Biochemist: The target is a DUF1999 domain-containing protein: MTDSTPAAAYRLLLPDDYAALAELDLAAQHELDPGFGGLPEREREGRLSTSLGALKFYERTDHSFVAVRDGAVAGMVLAQSVWQGDKPIVLVRTLLTDPALPEALRAEVYSGLLRALFKSAYDTAVYEVHFVPHRRWPLAADLGDVRRLGDYGVRYLGSREETALPG

The starting minibinder is: MSEFDELMERLRELFEEMQEEDDPDEFFVMHVENRIPLFEYAAKEIDESDEEQWSALLDRIKKLIKELEDDLNSEDFRRRRRRRR

Backbone model:
Amino acid sequence: MTDSTPAAAYRLLLPDDYAALAELDLAAQHELDPGFGGLPEREREGRLSTSLGALKFYERTDHSFVAVRDGAVAGMVLAQSVWQGDKPIVLVRTLLTDPALPEALRAEVYSGLLRALFKSAYDTAVYEVHFVPHRRWPLAADLGDVRRLGDYGVRYLGSREETALPG
Amino acid sequence: MSEFDELMERLRELFEEMQEEDDPDEFFVMHVENRIPLFEYAAKEIDESDEEQWSALLDRIKKLIKELEDDLNSEDFRRRRRRRR
Repeated sequence: MTDSTPAAAYRLLLPDDYAALAELDLAAQHELDPGFGGLPEREREGRLSTSLGALKFYERTDHSFVAVRDGAVAGMVLAQSVWQGDKPIVLVRTLLTDPALPEALRAEVYSGLLRALFKSAYDTAVYEVHFVPHRRWPLAADLGDVRRLGDYGVRYLGSREETALPG
Repeated sequence: MSEFDELMERLRELFEEMQEEDDPDEFFVMHVENRIPLFEYAAKEIDESDEEQWSALLDRIKKLIKELEDDLNSEDFRRRRRRRR
């Protein structure tokens, strides 16, 4: 018997996870964007990836995983295969860890989720996984190199007036 | 006929049966419809000698077949109201 913290377990998401995943998503948005709570409701809804419909969708992609530690959700990755012309890639919609966890544990969960995802993609002959790498957490060495090809951004298009030229 | 071909034929047969039900689960229909071409692509890409990767692909197809069989045999699905169209 070792005196170590229990490791997280990684598995496909299940309907019983939905409420915890929605809470995780919300907590992570507040961490990522301190102004999140002041955004218009539709913009807040767009930032979240854990509506009932979205979770039902990702449950069946076989590329979406939950990290569970001590019986609680510690992180999630939501991903799907998408066609890039004539070949598929796996595109990560969401990759989050519980903001309440210590930094080292969050880094471990981040790598564990990606490990499960990389295996899932490979098992279906999809050899590219596209995701936004975390700025501070390197991948575990066994996961190989990640090429950083740019930054990720999001723009909310609330009305036609917001897309028009000034004047 | 390879095991892949047999499984894909079974999958398509079950999928057709699911689509003929009154008021089928549209999300599940979309899920299966999206997966079939991905399985076909994977079969073209996987090296014939890579037993591990083939086993993983076939297991995913078998899993989806099982999901379709369970859906078609469910009490809720058999009780769904028939639509006239």

Structural biologist: However plausible they seem, the structures and binding effects here are predictions, not measurements.

Biochemist: What comes of changing the binder's asparagine 34 to aspartate and phenylalanine 39 to tyrosine?

Structural biologist: This mutant is predicted to bind better and becomes the parent. On helix 2, Phe39 has no stable partner, whereas tyrosine's hydroxyl can hydrogen-bond to target Asp62, which loses its salt bridge to binder Lys63. Position 34 makes no lasting contact either way, so the tyrosine is the likelier cause, though it isn't tested alone.

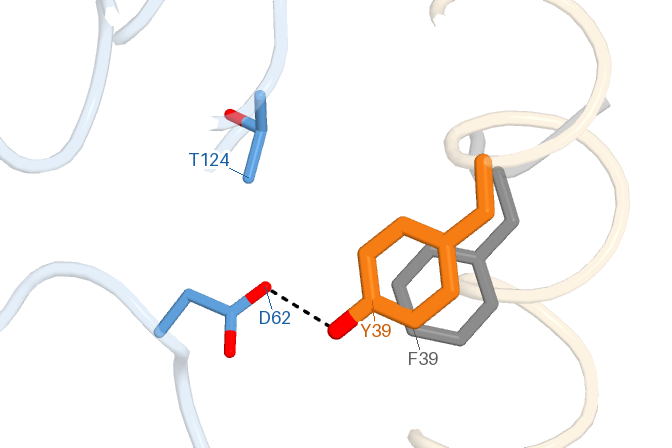
Phenylalanine 39 to tyrosine, with the old side chain gray, the new one orange, and target Asp62 and Thr124 blue. Throughout, dashed lines are the polar contacts of just the one model drawn; the text counts only contacts that most of the models share.

Biochemist: How about histidine 31 to glutamine, lysine 63 to arginine and glutamate 67 to phenylalanine?

Structural biologist: Predicted binding is better, and all three carry forward. Gln31 keeps histidine's hydrogen bond to the backbone of target Phe57, but touches less around it. On helix 3, Arg63 lies against target Leu12, which lysine only grazes, and hydrogen-bonds to the backbone of target Glu59 and Thr61. Phe67 covers target Glu59 and Arg60, where glutamate hardly makes contact. Any of these could contribute.

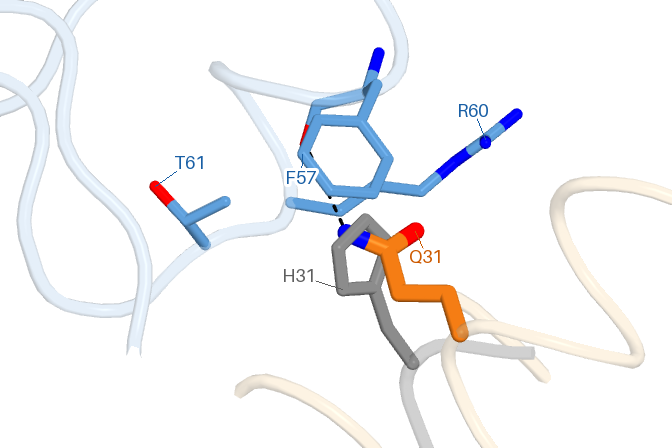
Histidine 31 to glutamine, beside target Phe57, Arg60 and Thr61.

Biochemist: And aspartate 25 to threonine with arginine 60 to lysine?

Structural biologist: That pair is predicted to bind worse. Lys60 preserves arginine's hydrogen bonds to target Ser120 and the Asp62 backbone, while loop residue 25 loses only a faint touch on target Arg60. The cost may lie elsewhere, since binder Gln31 loses its backbone bond and Ile46 leaves target Ala125.

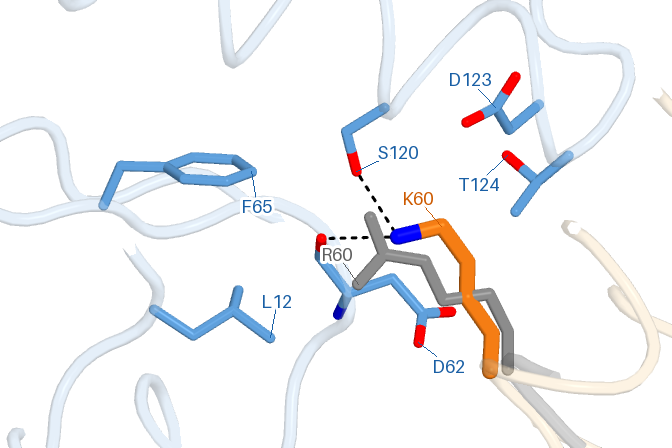
Arginine 60 to lysine, near target Asp62, Ser120 and Thr124.

Biochemist: What about glutamate 45 to glutamine, alanine 56 to valine and arginine 60 to glutamine?

Structural biologist: Binding is predicted to be far worse, with no reliable placement of the binder. In the parent, Glu45 skims target Ala125, Ala56 meets target Asp123, and Arg60 reaches target Asp62 and Ser120. A shorter, neutral residue 60 or a bulkier residue 56 might spoil that fit.

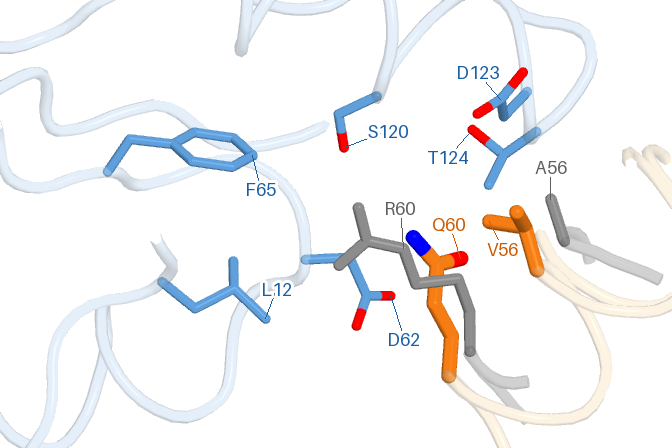
Arginine 60 to glutamine and alanine 56 to valine, with target Asp62, Ser120 and Asp123.

Biochemist: Leucine 38 to phenylalanine and glutamate 45 to leucine?

Structural biologist: The mutant is expected to bind worse. Phe38 keeps leucine's contacts with target Ser81, Trp83 and Pro88 and adds Val82, while Leu45 settles against target Ala125. However, binder Gln31 and Arg35 lose their bonds to the target backbone, so the extra bulk may disturb how helix 2 sits.

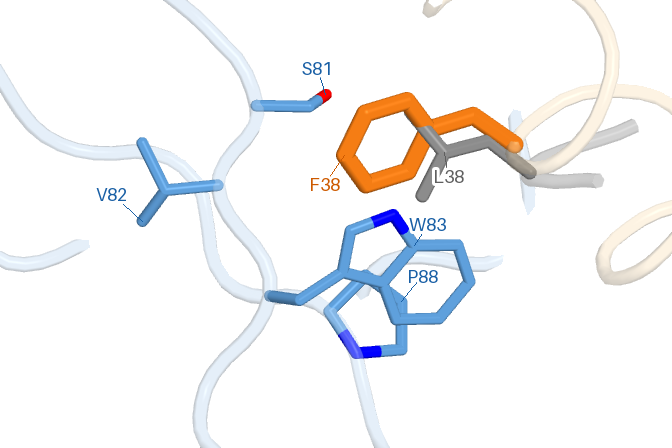
Leucine 38 to phenylalanine, among target Ser81, Val82, Trp83 and Pro88.

Biochemist: What do arginine 35 to histidine and phenylalanine 67 to tyrosine do?

Structural biologist: They make predicted binding worse. His35 still bonds to the backbone of target Arg60 but, being shorter and mostly neutral, lacks the salt bridge to target Asp62. Tyr67 gains a hydrogen bond to target Arg60, while binder Arg63 loses its backbone bonds. The losses apparently outweigh the gain.

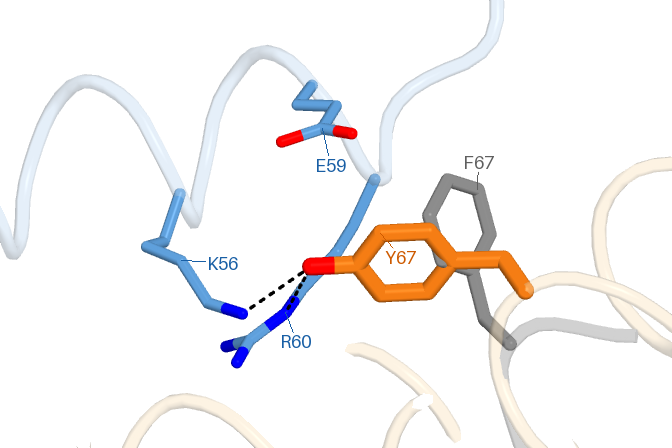
Phenylalanine 67 to tyrosine, beside target Lys56, Glu59 and Arg60.

Biochemist: And aspartate 25 to lysine with tyrosine 39 to phenylalanine?

Structural biologist: This one is predicted to bind far worse. Removing the hydroxyl removes its bond to target Asp62, supporting a role for Tyr39. But Lys25 also loses aspartate's light touch on target Arg60 and could be repelled by it, and binder Gln31 and Arg63 give up backbone bonding to target Phe57 and Thr61.

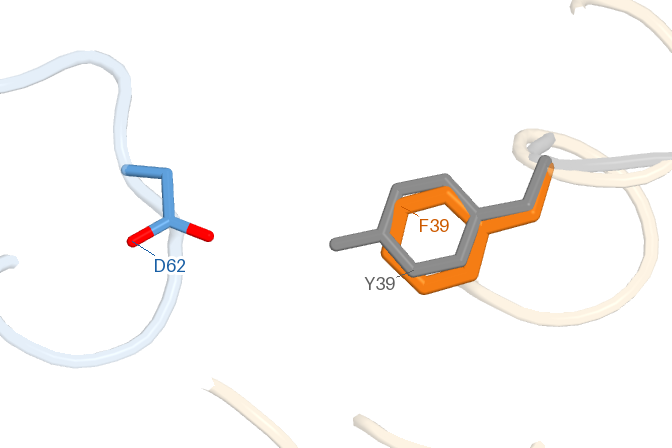
Tyrosine 39 to phenylalanine, with target Asp62.

Biochemist: How do phenylalanine 28 to tyrosine and aspartate 50 to glutamate fare?

Structural biologist: The prediction is worse binding. On helix 2, Tyr28 stays against target Arg60, adding a hydrogen bond to it and contact with target Lys56. Loop residue 50 stops brushing target Tyr122. Binder Gln31, Arg35 and Arg63 all lose bonding to the target backbone, which may cost more than the hydroxyl offers.

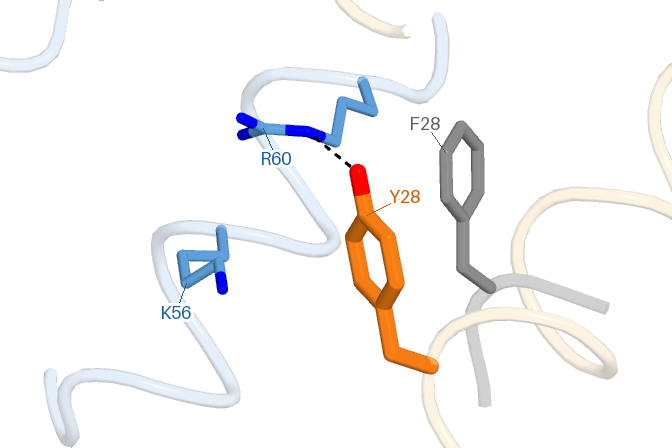
Phenylalanine 28 to tyrosine, near target Lys56 and Arg60.

Biochemist: What about alanine 42 to glutamate, glutamine 53 to asparagine and arginine 60 to histidine?

Structural biologist: Predicted binding is far worse, and no trustworthy complex emerges. Shorter residues at 53 and 60 might fail to reach the parent's partners, including target Tyr122, Tyr127 and Ser120. Glu42 also puts bulk and charge where alanine just reaches target Thr124 and Ala125.

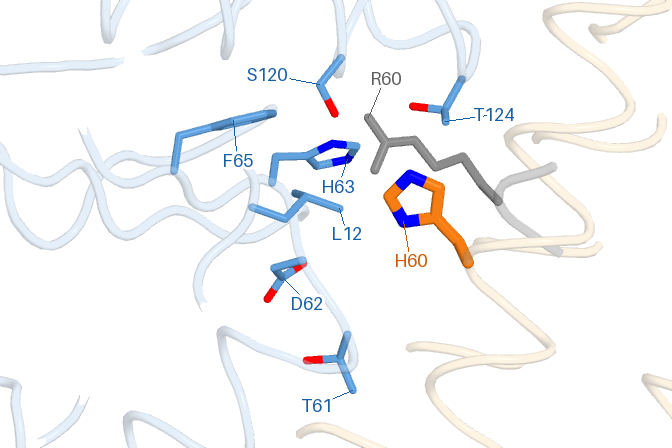
Arginine 60 to histidine, with target Asp62, Ser120 and Thr124.

Biochemist: Suppose we combine phenylalanine 28 to tyrosine, arginine 35 to glutamate and arginine 60 to lysine?

Structural biologist: That is predicted to bind about as well as the parent, which stays. Tyr28 remains against target Arg60. Target Asp62 loses its bonds to binder residues 35 and 39 but gains salt bridges from Lys60 and Arg63, which may compensate. Tyr28 and Lys60 each appear in poorer mutants, so context seems to matter.

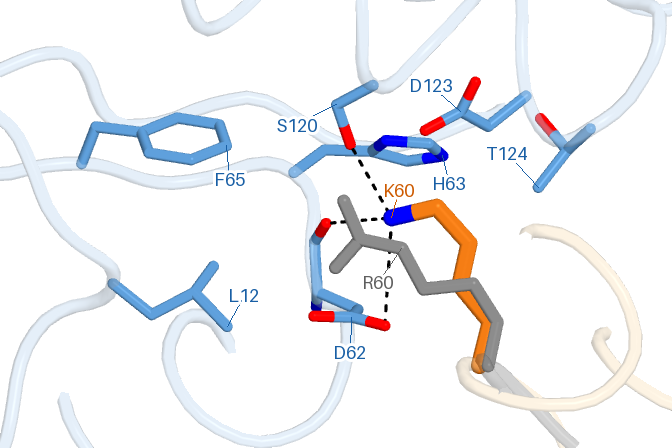
Arginine 60 to lysine, beside target Asp62, Ser120, Asp123 and Thr124.

Biochemist: Aspartate 25 to tryptophan and arginine 63 to tyrosine?

Structural biologist: Far worse binding is predicted. Trp25 reaches target Lys56 and Tyr63 still meets target Leu12, but arginine's bonds to the target's Glu59 and Thr61 backbone disappear. Binder Gln31 and Arg35 lose polar contacts too. Aromatic surface seems a poor substitute for that network.

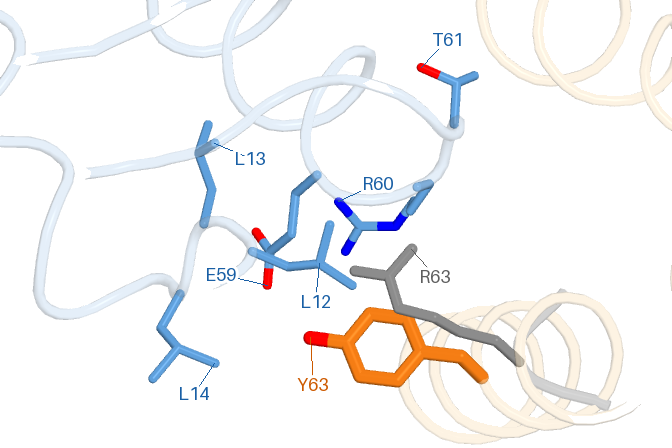
Arginine 63 to tyrosine, near target Leu12, Glu59 and Thr61.

Biochemist: And tyrosine 41 to glutamate, arginine 63 to asparagine and phenylalanine 67 to tyrosine?

Structural biologist: This mutant is also expected to bind far worse. Positions 63 and 67 both lose their hold on the target around Glu59. Glu41 still touches target Trp83 and Pro88, but a carboxylate probably suits those nonpolar rings less than tyrosine does.

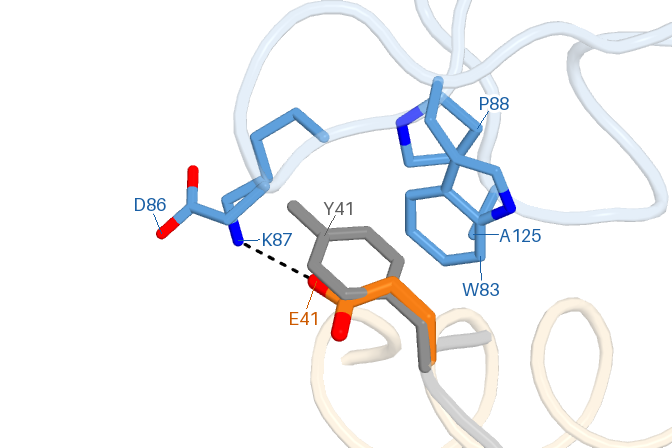
Tyrosine 41 to glutamate, beside target Trp83, Lys87 and Pro88.

Biochemist: What happens with alanine 42 to arginine and glutamine 53 to arginine?

Structural biologist: Modelled binding is far worse, with no dependable structure to inspect. Arginine may not fit where Ala42 approaches target Thr124 and Ala125, or the mutation at 53 may break glutamine's bonds to target Tyr122 and Tyr127. This pair alone can't tell us which.

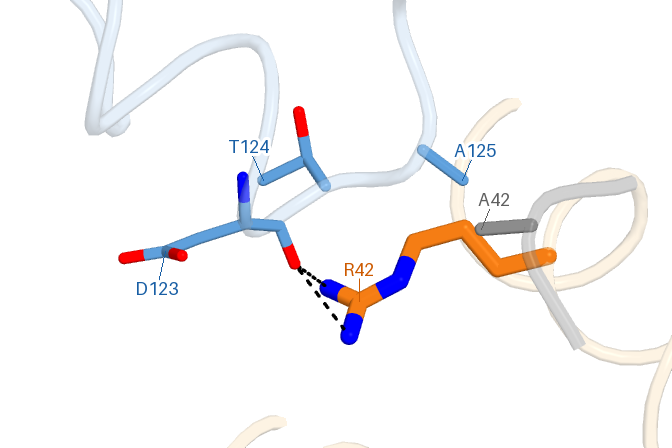
Alanine 42 to arginine, with target Asp123, Thr124 and Ala125.

Biochemist: And glutamine 53 to arginine with leucine 64 to phenylalanine?

Structural biologist: That is predicted to bind better and becomes the parent. Arg53 keeps the hydrogen bonds to target Tyr127 and the Tyr122 backbone, and Phe64, unlike leucine, grazes target Arg60. Binder Ala42, Glu45 and Ile46 gain contact along target Thr124 and Ala125, suggesting a snugger fit. Neither mutation earns sole credit, but Arg42 now looks the likelier problem in the previous mutant.

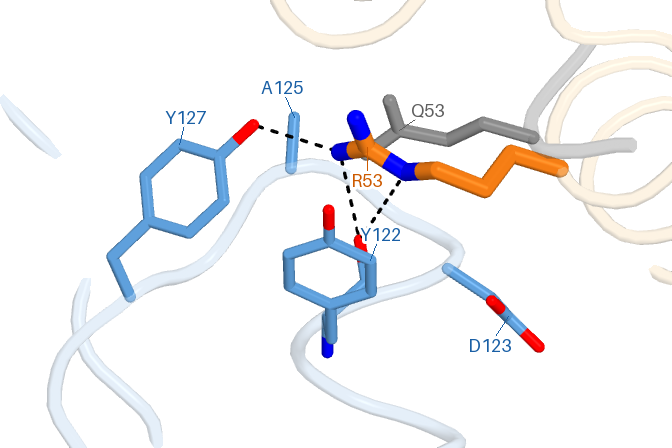
Glutamine 53 to arginine, near target Tyr122, Asp123 and Tyr127.

Biochemist: How about arginine 35 to methionine and alanine 56 to serine?

Structural biologist: Predicted binding is essentially unchanged, so the parent stays. Ser56 meets target Asp123 as alanine does. Met35 gives up arginine's bonds to target Arg60 and Asp62, and binder Tyr39 loses its bond too. Binder Arg63 again forms a salt bridge to that aspartate, possibly making up the difference.

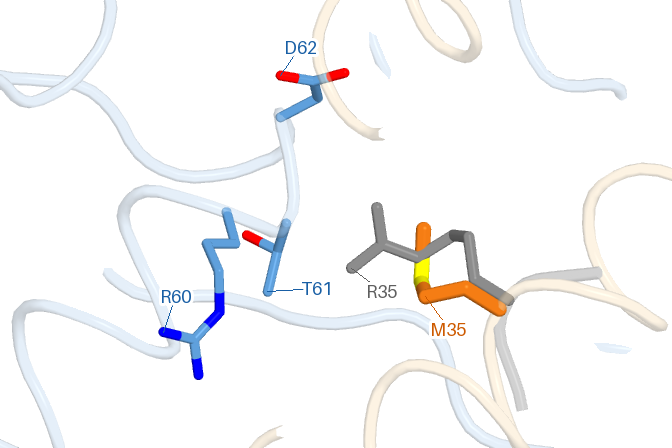
Arginine 35 to methionine, beside target Arg60, Thr61 and Asp62.

Biochemist: Glutamate 20 to alanine and isoleucine 61 to valine?

Structural biologist: The pair is predicted to bind far worse. Neither position, on helices 1 and 3, holds the target before or after, yet the binder shifts. Its Ile46 leaves target Thr124 and Ala125, its Arg10 engages target Asp62 and Ser120, and its Glu6 nears the like-charged target Asp123. Altered packing within the binder is one possible cause.

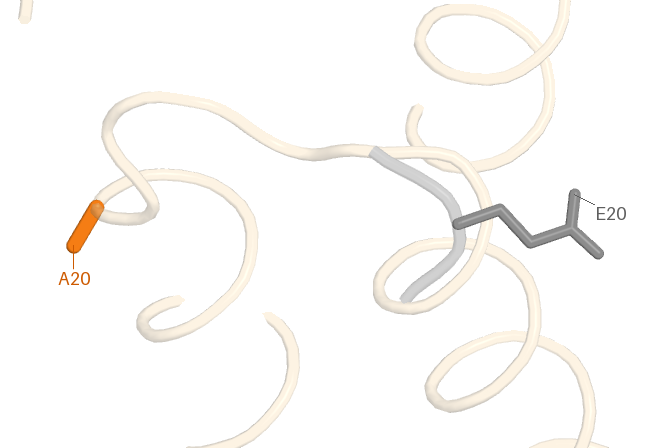
Glutamate 20 to alanine, with the parent overlaid on the new pose and no target residue close enough to draw.

Biochemist: What about glutamate 33 to arginine and phenylalanine 77 to tyrosine?

Structural biologist: Computed binding is far worse, and the binder's placement is uncertain. Neither residue has a stable target partner in the parent, so the contacts don't explain it.

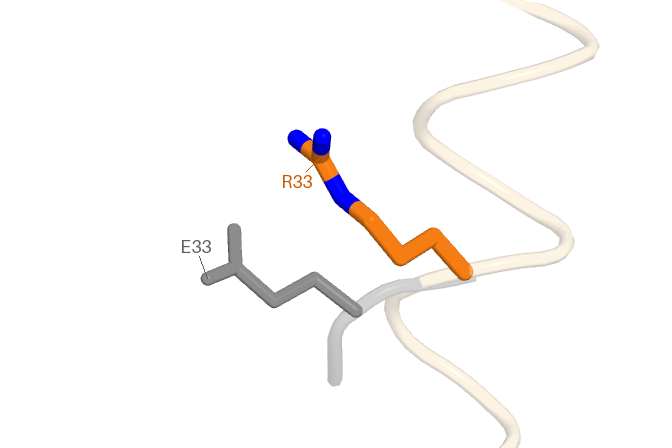
Glutamate 33 to arginine, with no target residue near enough to show.

Biochemist: And glutamate 45 to lysine, aspartate 71 to tyrosine and arginine 79 to glutamate?

Structural biologist: This mutant is predicted to bind far worse, again without a convincing complex. Of the three, only Glu45 consistently touches the target in the parent, at Ala125. All three alter charge, which might upset the binder's helices or its approach, but the cause is unresolved.

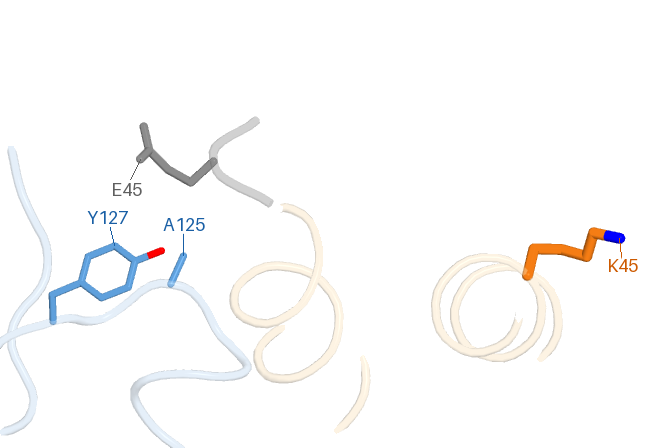
Glutamate 45 to lysine, with the mutant overlaid on the parent's pose near target Ala125 and Tyr127.

Biochemist: Which design is best overall?

Structural biologist: The one carrying Gln31, Asp34, Tyr39, Arg53, Arg63, Phe64 and Phe67. It has a confidently modelled interface and is predicted to bind far better than the start: MSEFDELMERLRELFEEMQEEDDPDEFFVMQVEDRIPLYEYAAKEIDESDEERWSALLDRIKRFIKFLEDDLNSEDFRRRRRRRR

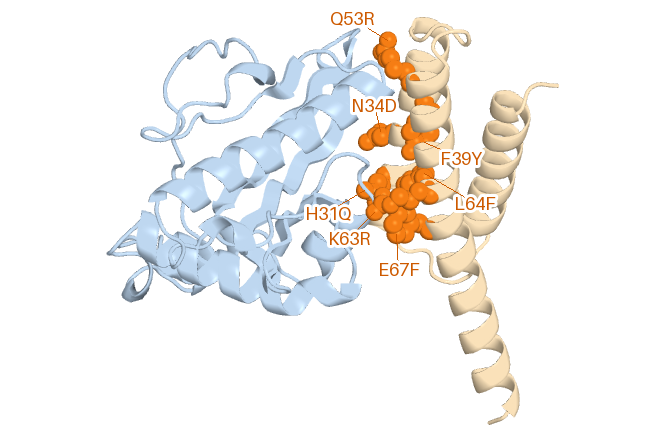
The final complex, with the target pale blue, the binder pale orange and side chains that differ from the start as orange spheres.

Biochemist: So what does this target want from a binder?

Structural biologist: The predictions favor hydrogen-bond donors and positive charge from helices 2 and 3 around target Asp62. Binder Tyr39, Arg35 and Arg60 supply them, with Arg60 also reaching target Ser120, though Arg35 and the tyrosine's bond seem dispensable when Arg63 bridges to that aspartate. They also favor Gln31 and Arg63 bonding to the target backbone between Phe57 and Thr61, and phenylalanines at 28 and 67 against target Arg60.

Elsewhere, the favored binder sets nonpolar Leu38 and aromatic Tyr41 against target Trp83 and Pro88. Along target Tyr122 to Tyr127, it has small residues at 42 and 56, a hydrophobic Ile46 and a long donor such as arginine at 53.

Since the mutations come in groups, the cautions are inferences: avoid large charged residues at 42, neutral replacements at 60 or 63, and added contacts that cost backbone hydrogen bonds. Even positions away from the interface can't be assumed free to change.